# Variants of a minibinder against Streptomyces RelE/StbE

The target was the mRNA interferase RelE/StbE from Streptomyces.

Target sequence: MFRIAYTDEALAERRTIPAERRKPFEEGMREIGRFPYDSGSSAVKGNRDRREATVSGLAVIRYEVSPSVLIVTVLRLVPLP

Starting binder sequence: STPRERRSAFLTAAEEQVRQYAERGDPWRARILLHYLRRVAVNEPDRHGTLRELERIVERAERRYEAAQRQ

All structures and binding effects described here were computed, and none was measured.

1. Gln17Met, compared with the starting design, was predicted to enhance affinity for the target. Binder position 17, in the first helix, lay against target Pro81 with either side chain. Methionine may have offered the proline ring a better nonpolar partner than the glutamine amide did, although no new contact appeared. This candidate became the reference, the best design so far and the basis for further swaps.

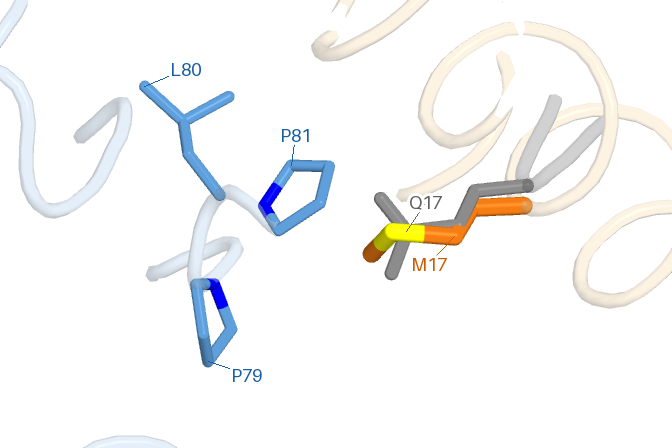
Gln17Met beside target Pro79, Leu80 and Pro81, with the old side chain in gray, the new one in orange and target residues in blue. Here and below, any dashes link polar atoms that lie close in one sampled model; the text goes by what most predictions agree on, which may be fewer bonds.

2. What Arg29Ala produced was much tighter predicted binding. In the binder's second helix, Arg29 had formed a salt bridge with target Glu13 and rested against Val78, but it also sat close to the positive charge of target Arg76. Alanine only grazed Arg76 and Val78. Relief of charge repulsion or crowding probably outweighed the lost salt bridge. The swap was carried forward with Met17 in the new reference.

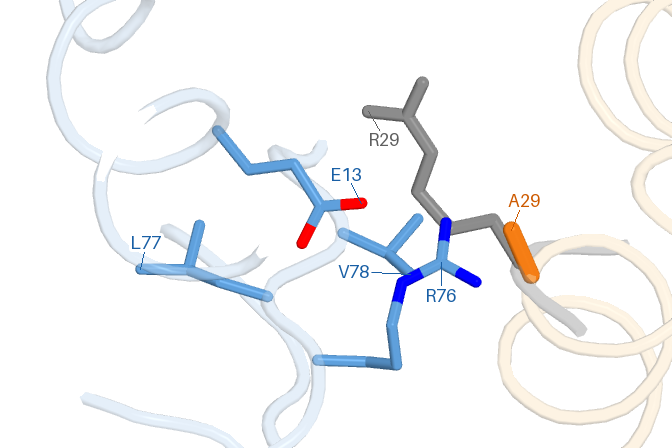
Arg29Ala with target Glu13, Arg76, Leu77 and Val78.

3. In models of the complex, the Thr2Ser candidate bound about as favorably as the reference. Neither residue made a lasting target contact from this loop at the binder's N-terminus, so exchanging one small hydroxyl side chain for another presumably mattered little. The reference was unchanged.

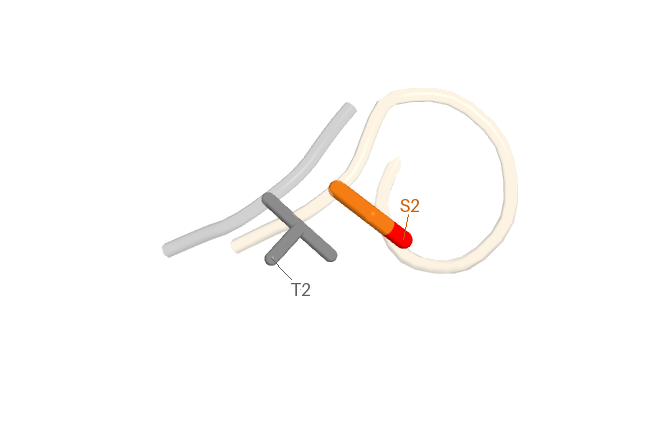
Thr2Ser, with no target residue near enough to be drawn.

4. Phe10Asp was predicted to be roughly neutral for binding. Phe10, in the binder's first helix, had lain against target Leu80 and Pro81, whereas aspartate only brushed Pro81. Trading an aromatic contact for a charge beside nonpolar residues would ordinarily carry a cost, and the contacts did not explain its absence. Phe10 was retained.

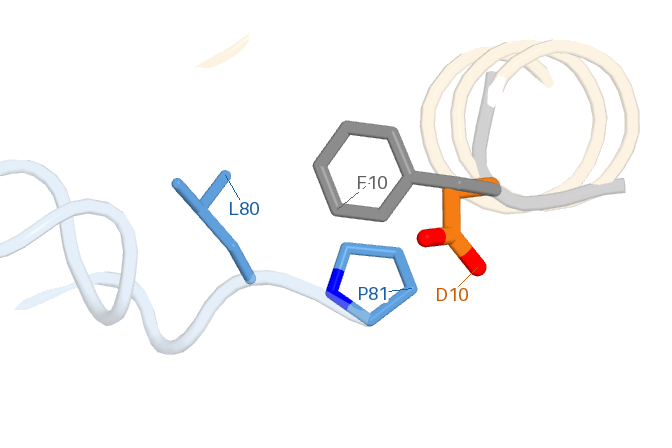
Phe10Asp with target Leu80 and Pro81.

5. Tyr21Val + Arg39Ile, compared with the reference, was predicted to reduce affinity greatly. Tyr21 in the binder's first helix had covered target Val78, and Arg39 in the second had formed a hydrogen bond to target Thr54. The candidate could not be placed reliably on the target, so its contacts were unknown. Valine has less reach than tyrosine, isoleucine has no side-chain hydrogen bond donor, and both are beta-branched, which can disfavor a helix. The loss could not be assigned to either swap, and neither was kept.

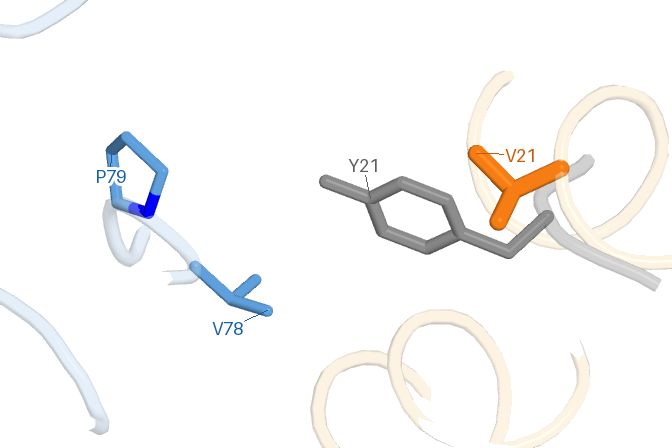
Tyr21Val with target Val78 and Pro79.

6. What Tyr36Arg produced was far weaker computed binding. From the binder's second helix, Tyr36 had packed against target Val60 and Leu80, while arginine made only glancing contact with Thr54 and Leu80. Binder Phe10, Ala14 and Ile32 also lost touch with target Leu80, Pro81 and Arg62, respectively, although binder Trp28 gained contacts with target Arg62 and Val78. A flexible, charged side chain seemed a poor substitute for a ring on this nonpolar patch, and the swap was dropped.

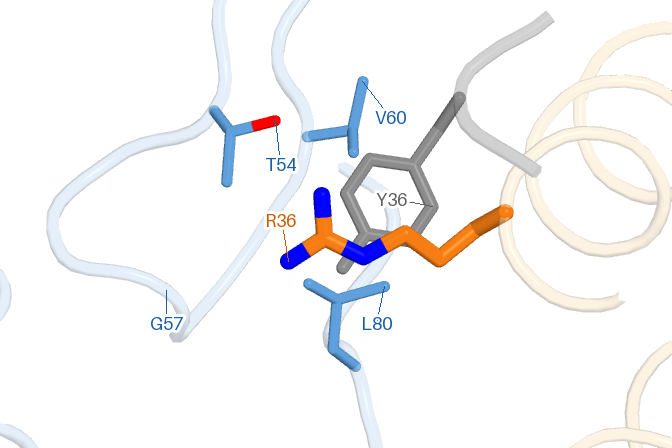
Tyr36Arg with target Thr54, Gly57, Val60 and Leu80.

7. In the modelled complex, the Leu33Phe candidate bound much less favorably than the reference. Leu33, in the binder's second helix, had contacted target Val78, and phenylalanine reached Leu80 and Pro81 as well. Binder Trp28 gained a contact with target Arg62, but binder Ala14 lost its contact with Pro81. The larger ring may have displaced the target's C-terminal end from its seat against the first helix, despite touching more residues. Leucine stayed.

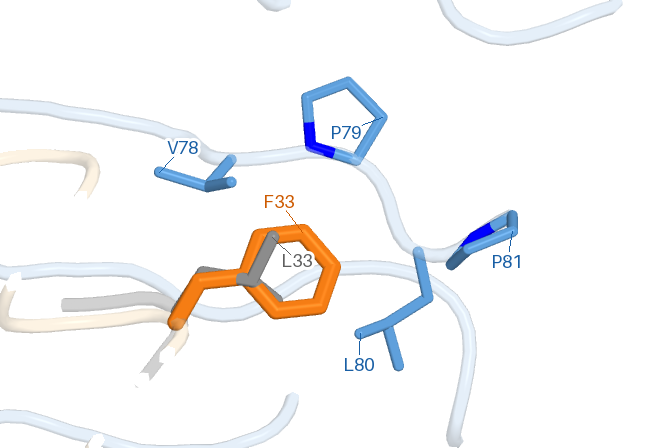
Leu33Phe with target Val78, Pro79, Leu80 and Pro81.

8. Ala13Phe was predicted to be highly unfavorable for binding. The methyl group of Ala13, in the binder's first helix, had sat directly against target Pro81. With phenylalanine, no dependable arrangement of the complex emerged. A plausible reading was that the ring took up space the proline needed. Alanine was retained.

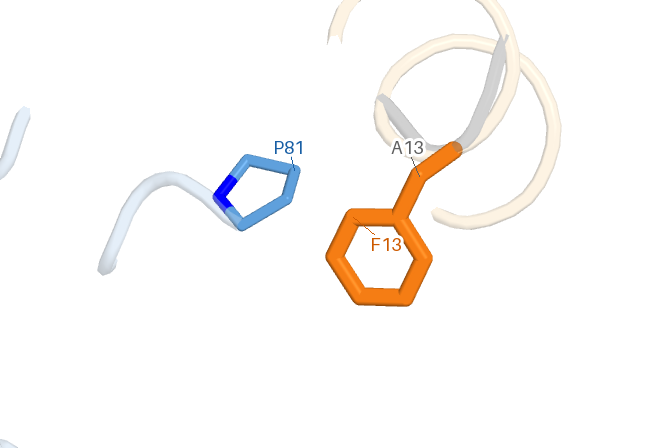
Ala13Phe, laid onto the pose of the reference, with target Pro81.

9. Asp26Glu, relative to the reference, was expected to lower affinity sharply. Asp26, in the loop between the binder's first and second helices, had formed a salt bridge with target Arg76 while lying near the like charges of target Glu9 and Glu13. Glutamate held no persistent target contact, and binder Ile32 also lost its contact with Arg76. Because the charge was the same, the extra methylene probably put the carboxylate out of position. The swap was not kept.

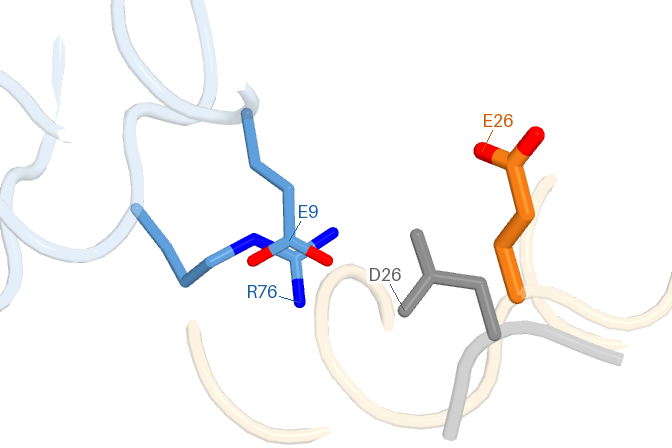
Asp26Glu with target Glu9 and Arg76.

10. What Ile32Ala produced was much weaker predicted binding. Ile32, in the binder's second helix, had fitted against Val60, Arg62, Arg76 and Val78 on the target's strands, while alanine scarcely reached Val60. The contact of binder Leu33 with Val78 and the hydrogen bond from binder His35 to target Glu52 also disappeared. Binder Trp28 gained contacts with Arg62 and Val78, but these apparently could not replace a central hydrophobic anchor. Isoleucine stayed.

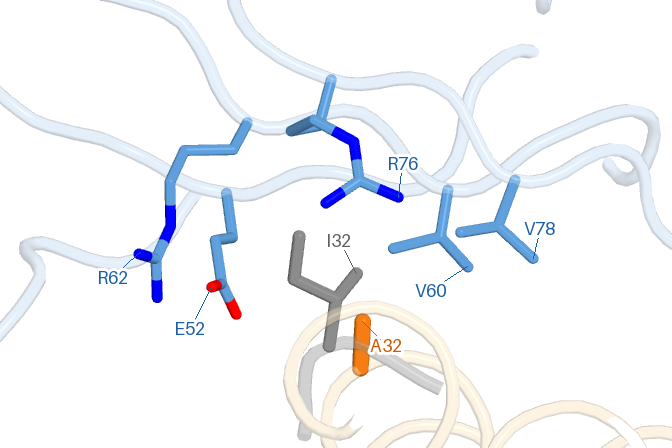
Ile32Ala with target Glu52, Val60, Arg62, Arg76 and Val78.

11. In the computed complex, the Phe10Tyr candidate bound less favorably than the reference. Both rings lay against target Leu80 and Pro81, so the contacts did not account for the difference. The added hydroxyl may have been awkward to accommodate, but polarity alone was an unlikely cause, since aspartate had been tolerated at this binder position. The reference stood.

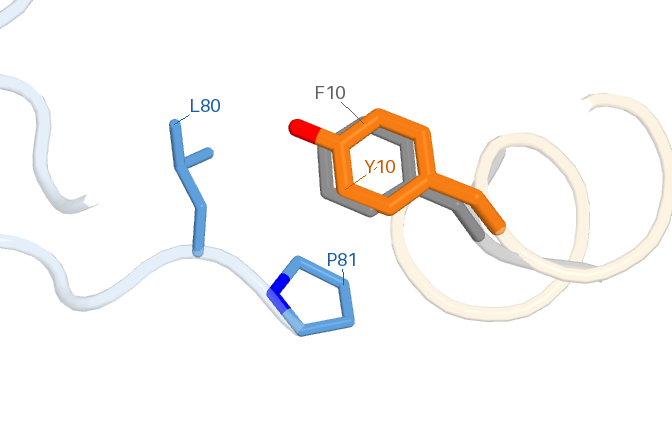
Phe10Tyr with target Leu80 and Pro81.

12. Met17Val + Arg39Leu was predicted to be strongly unfavorable for binding. In the reference, binder Met17 had rested on target Pro81, and binder Arg39 had donated a hydrogen bond to target Thr54. The candidate's position on the target was too uncertain to define new contacts. This was the second double swap to remove Arg39 and fare badly, which suggested a role for the arginine, but the shorter, branched valine could equally have been responsible. Neither swap was carried forward.

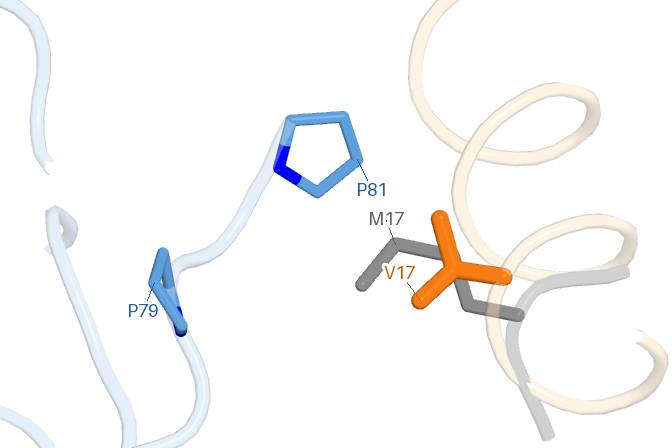
Met17Val with target Pro79 and Pro81.

13. Tyr21Leu, compared with the reference, was predicted to reduce affinity. Binder Tyr21 had packed against target Val78, which leucine only skimmed. Leucine is hydrophobic and well suited to a helix, so the loss more likely reflected the missing reach and flat surface of the ring. Tyrosine was retained.

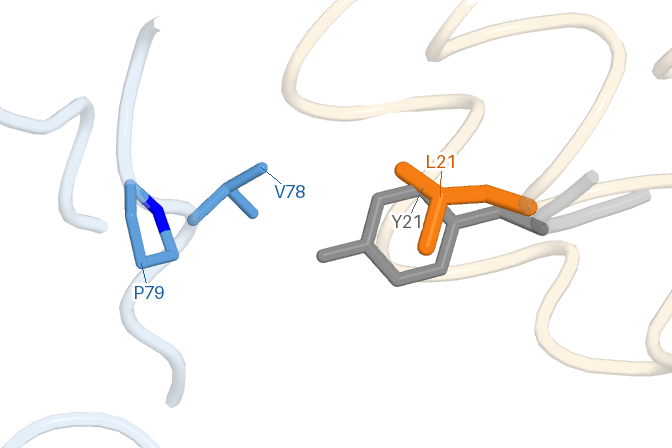
Tyr21Leu with target Val78 and Pro79.

14. What Phe10Ile + Ala13Val produced was weaker modelled binding. Both positions in the binder's first helix still contacted target Pro81, but Ile10 lacked the contact that Phe10 had made with target Leu80. Aspartate had lost that same contact without evident cost, so crowding by Val13 was a possible cause, in keeping with Ala13Phe. The two swaps were not tested separately, and both were dropped.

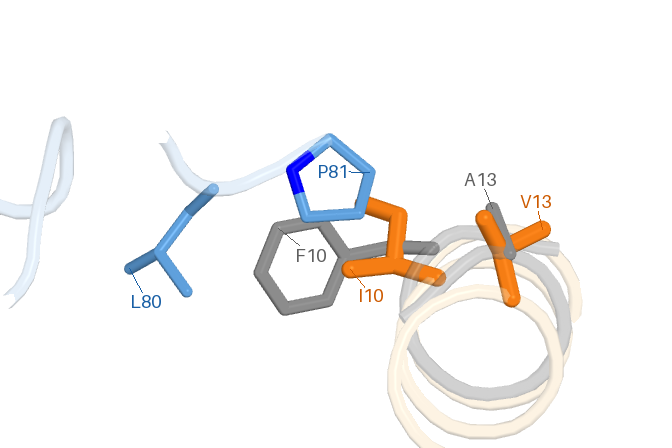
Phe10Ile + Ala13Val with target Leu80 and Pro81.

15. In models of the complex, the Met17Gln + Trp28Glu candidate bound more favorably than the reference. The restored binder Gln17 stayed against target Pro81 and added a hydrogen bond to the backbone of target Pro79. In the binder's second helix, Trp28 had only brushed target Arg76, whereas glutamate lay along it and formed salt bridges with both Arg76 and target Arg62. Charge pairing was an attractive explanation, since glutamine had trailed methionine in candidate 1. That comparison had involved a different background, however, so neither swap could be credited alone. Both were carried into the new reference.

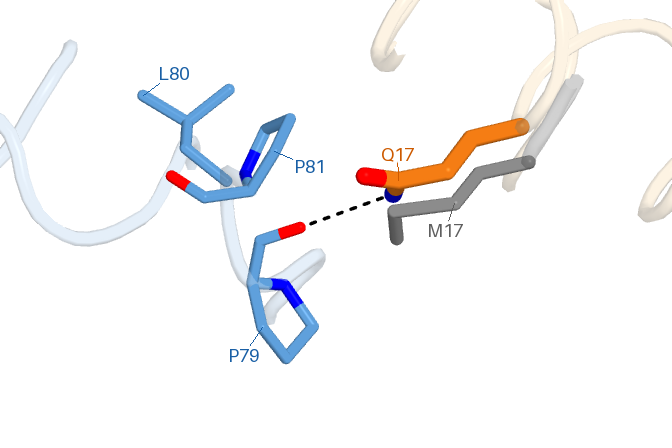
Met17Gln with target Pro79, Leu80 and Pro81.

16. His35Val was predicted to be about neutral for binding. His35, in the binder's second helix, had formed a hydrogen bond to target Glu52, with which valine made only marginal contact. Binder Arg39 gained a hydrogen bond to target Thr54, which may have offset the loss. The reference was unchanged.

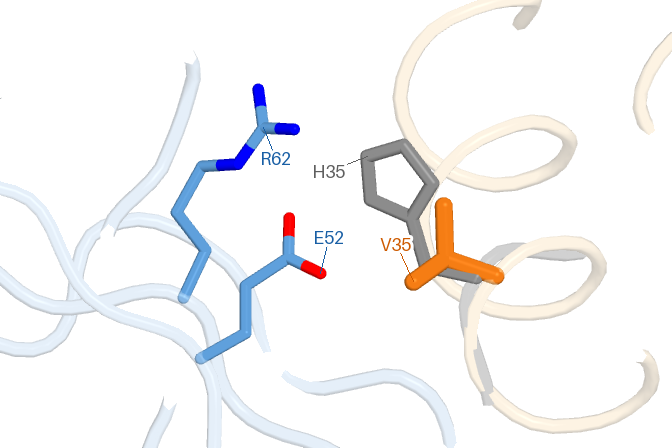
His35Val with target Glu52 and Arg62.

The best design overall was candidate 15. Because position 17 had returned to glutamine, it differed from the start only by Trp28Glu + Arg29Ala. It was predicted to bind far better than the starting design, and its interface was modelled with confidence.

Final binder sequence: STPRERRSAFLTAAEEQVRQYAERGDPEAARILLHYLRRVAVNEPDRHGTLRELERIVERAERRYEAAQRQ

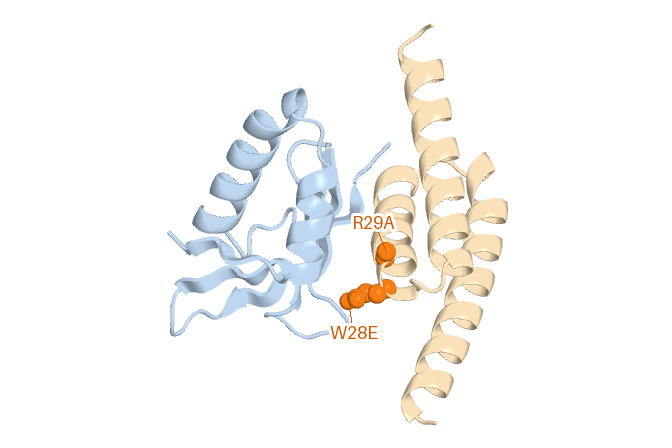
The whole final complex, with the target in pale blue, the binder in pale orange and the side chains changed by Trp28Glu + Arg29Ala as orange spheres.

The predictions favored a binder that covered target Val60, Val78, Leu80 and Pro81 with closely fitted, largely nonpolar side chains. On the binder, this meant a bulky aliphatic anchor at Ile32, aromatic rings at Tyr21 and Tyr36, a medium-sized side chain at Leu33 and a small one at Ala13. Around target Arg62 and Arg76, they favored negative charge, supplied by the short binder Asp26 and by Glu28, the latter tested only together with Gln17. A small, neutral residue was preferred at binder position 29. Binder Arg39, which paired with target Glu52 in the final design, appeared worth keeping, although its contribution was never isolated.

The predictions disfavored arginine at binder positions 29 and 36, phenylalanine at 13 and 33, smaller side chains at 21 and 32, and a longer acid at 26. There was more latitude at binder positions 2 and 35, which accepted serine and valine, respectively, and at position 10, which tolerated aspartate but not tyrosine.